# Substitutions in a minibinder against an AlpA family transcriptional regulator

The target is an AlpA family transcriptional regulator from Pseudomonadota, possibly a single domain of it, and the binder is an 86-residue helical miniprotein.

Target: MPNIPKTGFLRVRHIIGDEKADPPIPPIIPVSRSTWYAGVKSGRYPRPVKHAGMTLWRAEDIRALIEEINRSEAA

Starting design: MRLSPEQRAEAQELFDDLYMDGLMRGMSPEERERDADRNADALFELFRPNYPVISSPETFARYLRAFGAAVASEDPDIFIDLLEAQ

This is the structural model for those sequences.
């Protein structure tokens, strides 16, 4: 299970994973980078916050997204 | 041309930060073109410690154009694919 802090923040590369990283980064939300950005643009995925020029996602928003995806797969 | 794992992650994060900044601001194409110079400075600083990664001015210019194209078309894969194909 990926280590997602309850109140921490995540970068895109940790959200979508990166099989080519060293060590490899397992995905939390297994979509392509282009799919992730399209979803952020459309509102399907949560909007990031900006801090010191960094683009970050709140861990709780990512957890909520996981739960929503899991409900969809049950259908 | 090979990126170190650290350089690769930094390049991805740089793209993510600059692309999302433009997206969140609703930047016009003209505004995005003006940001291209800042993007060039950031890309140069990212690769400066490993100068051979950007082996020629032509290679750097190609990366910069791919980055601009990715931003302009709202398709980050153009830039990321270039980095990964190296």
């Amino acid at each position: 299970m990926p280590n997602i802090p309850k109140t921490g923040f995540l970068r895109v590369r940790h959200i979508i994973g990166d099989e080519k990283a060293d060590p490899p980064i397992p995905p939390i939300i297994p979509v392509s980078r282009s799919t992730w950005y399209a979803g952020v643009k459309s509102g399907r995925y949560p909007r990031p916050v900006k801090h010191a020029g960094m683009t970050l996602w709140r861990a709780e928003d990512i957890r909520a997204l996981i739960e929503e995806i899991n409900r969809s797969e049950a259908a | 041309m090979r990126l170190s794992p650290e350089q690769r992650a930094e390049a991805q994060e740089l793209f993510d930060d600059l692309y999302m900044d433009g997206l969140m601001r609703g930047m016009s194409p003209e505004e995005r073109e003006r940001d291209a110079d800042r993007n060039a400075d950031a890309l140069f600083e990212l690769f400066r410690p490993n100068y051979p990664v950007i082996s020629s001015p032509e290679t750097f210019a190609r990366y910069l154009r791919a980055f601009g194209a990715a931003v302009a078309s709202e398709d980050p894969d153009i830039f990321i694919d270039l980095l990964e194909a190296q």

The starting design lays its first helix across the target. Binder P5, R8 and Q12 meet the target loop spanning D18 to D22. Midway along the helix, binder E13, D16 and D17 form salt bridges with target R11, R13 and R33. Farther on, binder Y19, M20, L23 and M24 rest against a surface formed by target Y37, K41, P48 and T55.

All structures and changes in binding are computed, not measured. Each variant is built on and compared with the reference, the best design up to that point.

## D17N and L23E

The D17N/L23E variant looks like a step backward in predicted binding. Binder D17 pairs with target R11 and hydrogen-bonds to T55, while binder L23 lies against target K41. Asparagine cannot form the salt bridge, and glutamate puts a charge in place of a nonpolar contact. The variant has no reliable placement, and either substitution could be responsible.

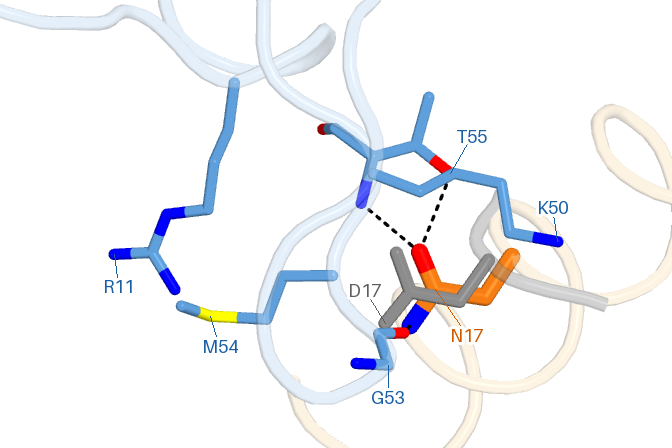
D17N near target R11, K50, G53, M54 and T55, with the old side chain gray, the new one orange and target residues blue. Dashes in these pictures mark polar contacts in a single prediction; a bond that most other predictions lack is treated as absent in the text.

## Q12E

In the Q12E variant, the binder's predicted hold on the target is weaker. Binder Q12 hydrogen-bonds to target D18. Glutamate lacks the amide donor and would set one negative charge beside another, a plausible cause, although the variant's position is uncertain.

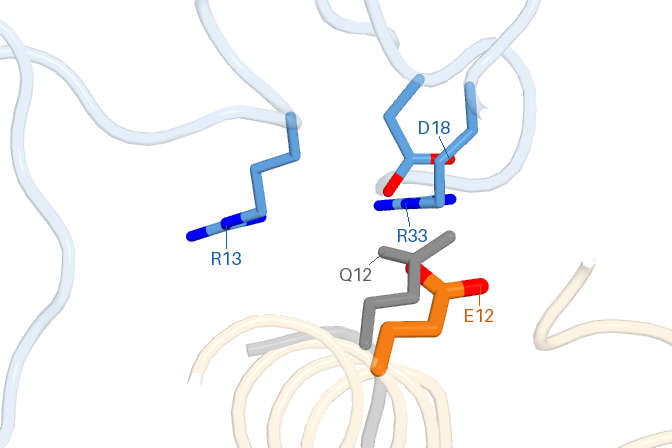
Q12E with target R13, D18 and R33.

## E74I

The complex bearing E74I is predicted to be looser than the reference. Binder E74 sits in a loop without lasting target contact, and the variant cannot be placed reliably, so contacts do not explain the loss.

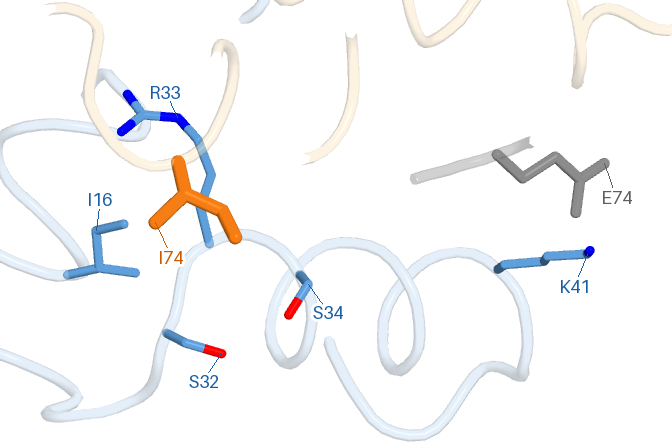
E74I overlaid on the reference pose, with target I16, S32, R33, S34 and K41.

## D16F

The predicted effect of D16F on binding is a large reduction. Binder D16 lies against target V12 and Y37, forms a salt bridge with R33 and hydrogen-bonds to Y37. Phenylalanine can make neither polar interaction and needs more room, which may be why no dependable binding mode emerges.

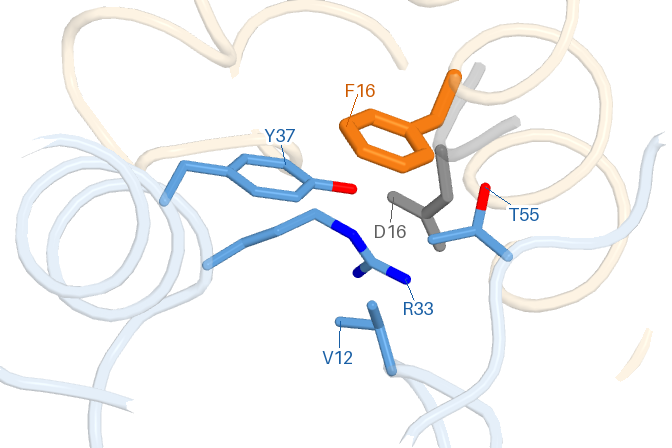
D16F overlaid on the reference pose, with target V12, R33, Y37 and T55.

## E74G

E74G looks like a long step backward in predicted binding. The binder's orientation becomes uncertain, although E74 has no steady contact to lose. Since isoleucine also fares poorly, the glutamate may support the loop's shape or attract the basic target surface from a distance.

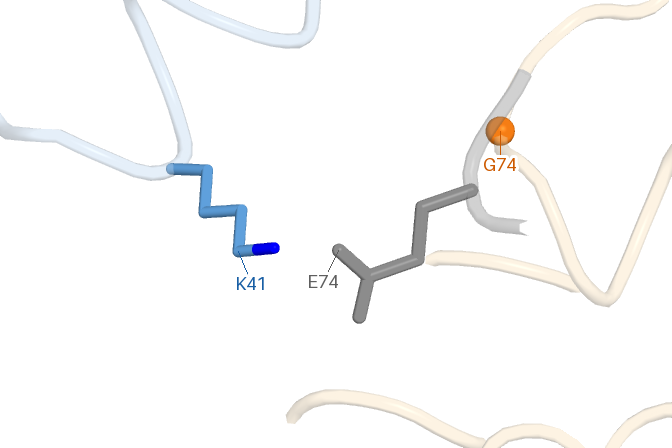
E74G overlaid on the reference pose, with target K41.

## D77S

With D77S, the binder's modelled hold is weaker. Binder D77, in helix 4, has no persistent target contact, and the variant yields no trustworthy arrangement. Loss of negative charge may matter, but the contacts offer no explanation.

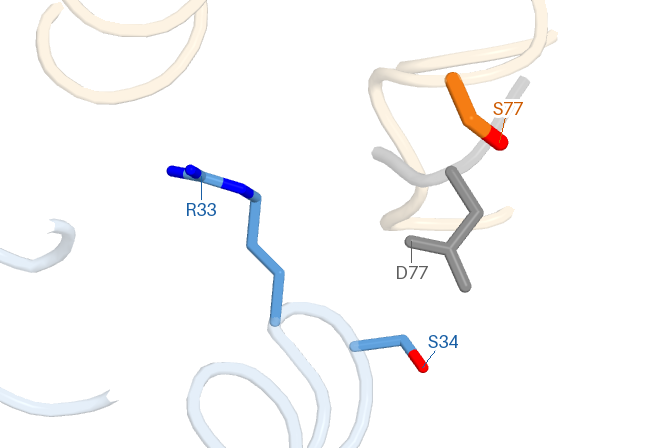
D77S with target R33 and S34.

## D16E and L23M

The complex bearing D16E and L23M is expected to be looser than the reference. Glutamate keeps the charge that pairs with target R33 but extends it by a methylene, and methionine offers target K41 a more flexible neighbor than leucine. The geometry is unresolved, and the two effects cannot be separated.

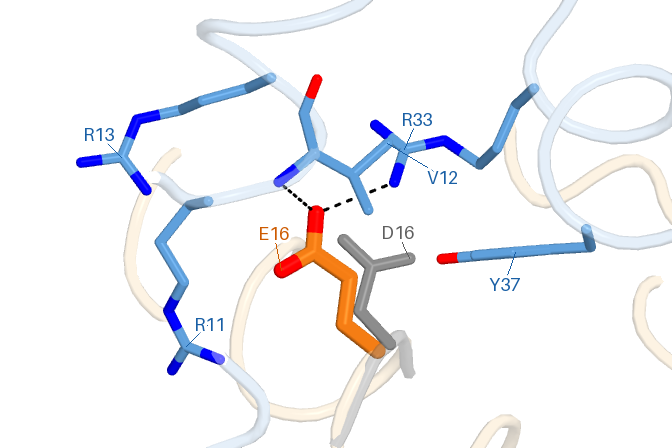
D16E with target R11, V12, R13, R33 and Y37.

## D16L

The computed effect of D16L is a large reduction in binding. Leucine resembles aspartate in shape but cannot bond to target R33 or Y37. No reliable placement is found, and the result suggests that the bulk of phenylalanine is not the only difficulty at this position.

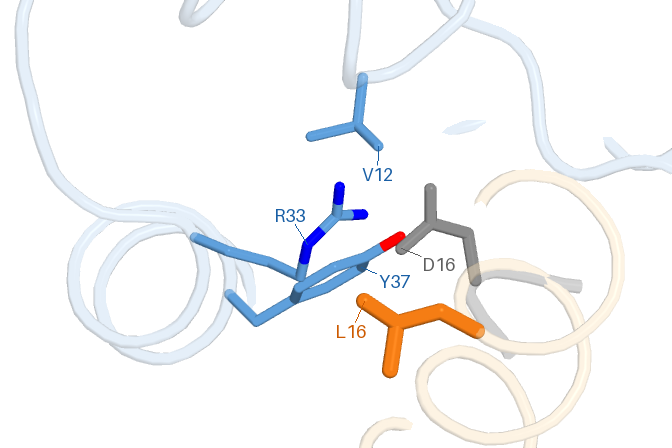
D16L with target V12, R33 and Y37.

## E13D and E30D

The E13D/E30D variant looks like an improvement in predicted binding and becomes the reference. Binder D13, like the glutamate before it, lies against target R11 and R13 and forms salt bridges with both. Binder position 30, in helix 2, has no steady target contact in either form. A shorter acid may hold the arginines with less loss of flexibility, but neither substitution is tested alone.

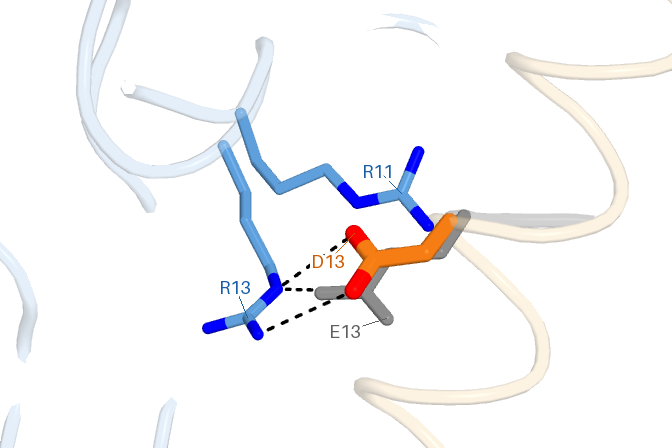
E13D with target R11 and R13.

## D16Y

In the D16Y variant, the predicted hold is much weaker, and the binder's position is poorly defined. Tyrosine can hydrogen-bond, but its hydroxyl sits at the far end of a large, uncharged ring. It probably cannot replace the aspartate's bonds to target R33 and Y37.

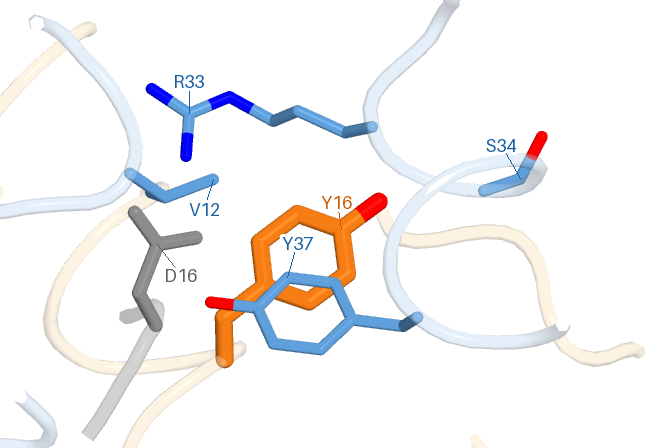
D16Y with target V12, R33, S34 and Y37.

## D13L

The complex bearing D13L is predicted to be far looser than the reference. Leucine removes the charge shared by target R11 and R13, and no convincing arrangement remains. Nonpolar contact alone appears insufficient beside these arginines.

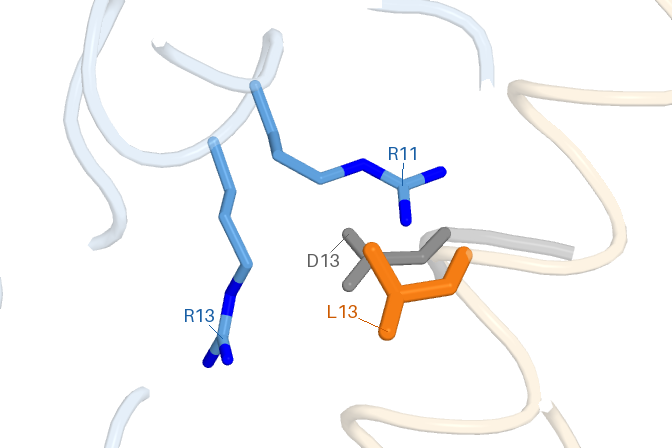
D13L with target R11 and R13.

## D21P

The predicted effect of D21P is an improvement, and this variant becomes the reference. Binder D21, in helix 1, forms a salt bridge with target K50, which proline only grazes. Elsewhere, binder F47 meets target G53, binder Y51 hydrogen-bonds to target R11, and binder P76 reaches target S34. Binder M20 and E74 lose contact with target V40 and S34, respectively. Proline often bends a helix, so it may reseat the binder in a way that outweighs the lost salt bridge.

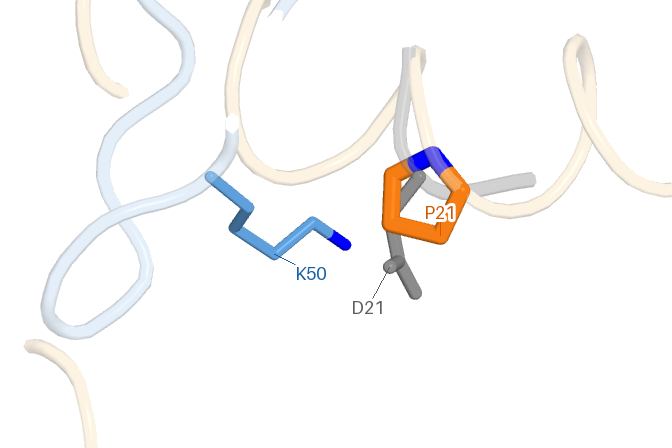
D21P with target K50.

## D13E and L23I

The D13E/L23I variant looks like a step backward in modelled binding. Binder E13 keeps the salt bridge to target R13, but trades the one to R11 for a hydrogen bond involving the backbone. Binder I23 still touches target K41 but no longer reaches Y37.

Binder A9, Q12 and F15 also lose their contacts with target R13, D18 and Y37, respectively, while binder D17 gains one with target G53. The helix seems to sit less snugly, though either substitution could be the cause.

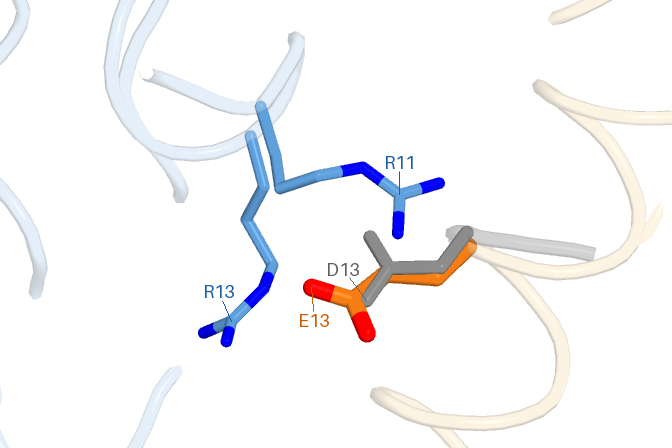
D13E with target R11 and R13.

## R8S

In the R8S variant, the predicted hold is essentially unchanged, and the reference is retained. Serine gives up the arginine's salt bridge to target D18 and its contact with K20. New hydrogen bonds may compensate, from binder Q12 to target R33 and from binder D75 and D77 to target S34.

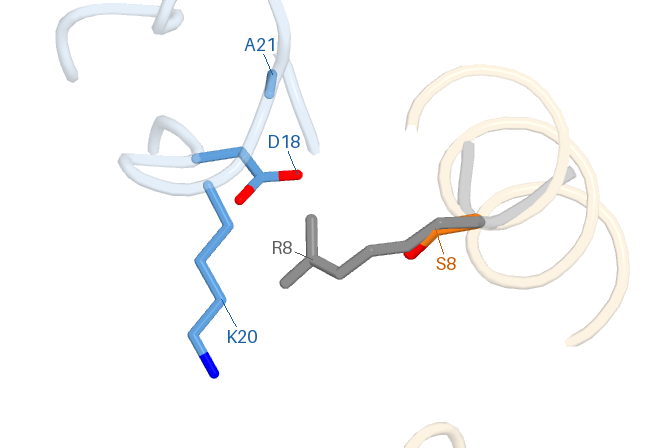
R8S with target D18, K20 and A21.

## D17L and D77K

The complex bearing D17L and D77K is expected to be far looser than the reference, and its geometry is unreliable. Leucine cannot reproduce the bonds from binder D17 to target R11 and T55. Lysine reverses the charge of binder D77, which now skims target S32, R33 and S34, and might be repelled by that arginine. Either or both could account for the loss.

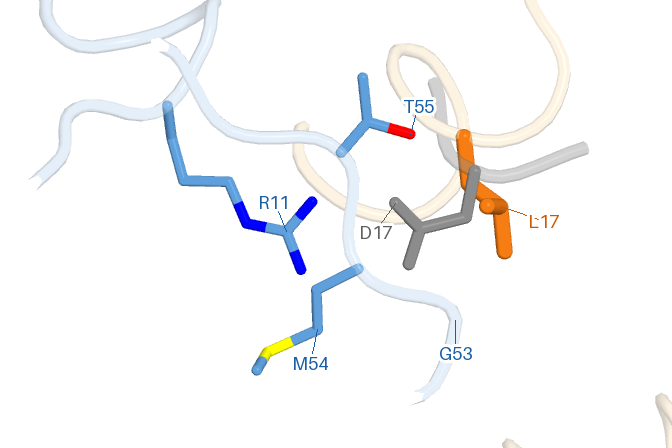
D17L overlaid on the reference pose, with target R11, G53, M54 and T55.

## R32M

The computed effect of R32M on binding is an improvement, and the substitution is carried forward. Binder position 32, in helix 2, has no steady target contact before or after, and the only new contact is between binder D17 and target G53. Removing a positive charge may suit the arginine-rich site, but the contacts explain little.

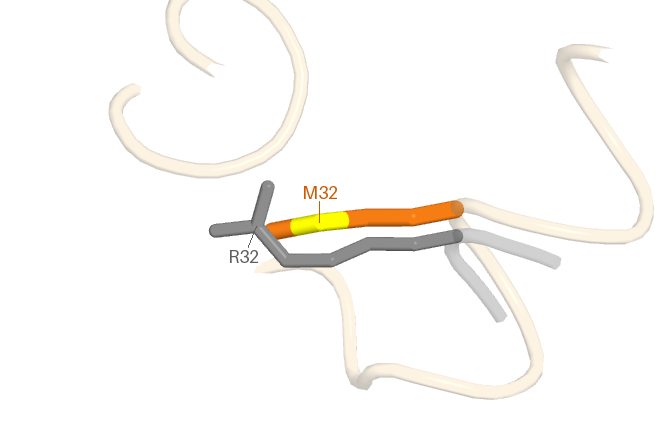
R32M, with no target residue close enough to be drawn.

## D16L on the updated reference

Here D16L looks like a long step backward in predicted binding. Leucine nestles against target V12, Y37, T55 and W57, and binder N50 reaches target M54. However, the aspartate's salt bridge to target R33 and hydrogen bond to Y37 are gone, and binder P5 and R8 detach from the target's D18 to D22 loop. The added nonpolar contact apparently cannot replace these interactions.

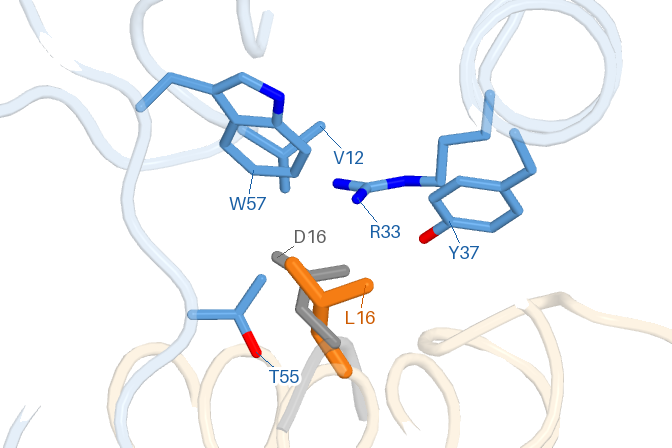
D16L with target V12, R33, Y37, T55 and W57.

## The final design and what the target favors

The best design combines E13D, D21P, E30D and R32M. It has a confidently modelled interface and is predicted to bind far better than the starting design.

Final design: MRLSPEQRAEAQDLFDDLYMPGLMRGMSPDEMERDADRNADALFELFRPNYPVISSPETFARYLRAFGAAVASEDPDIFIDLLEAQ

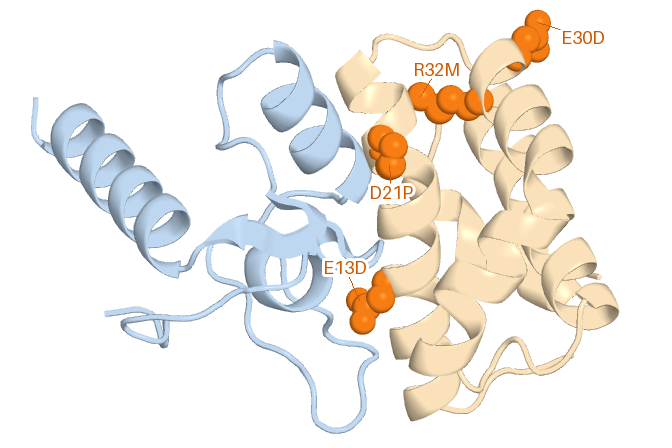
The whole final complex, with the target pale blue, the binder pale orange and side chains that differ from the start as orange spheres.

The predictions favor an acidic center on binder helix 1. Position 16 prefers aspartate, which bonds to target R33 and Y37, over nonpolar or aromatic residues. Position 13 needs an acid for target R11 and R13. Aspartate appears preferable to glutamate at both positions, and is best kept at 17 for target R11 and T55, but these comparisons all involve a second substitution.

Beside this center, binder position 12 favors glutamine over an acid opposite target D18, while position 8 tolerates serine. Binder F15, Y19, M20, L23 and M24 supply aromatic and nonpolar contact around target Y37, V40, K41 and W57, although none is varied alone.

The predictions also favor proline at binder position 21 and methionine at 32. They argue against removing the acids at binder positions 74 and 77, despite their sparse contacts, and above all against exchanging the central aspartates for hydrophobic side chains.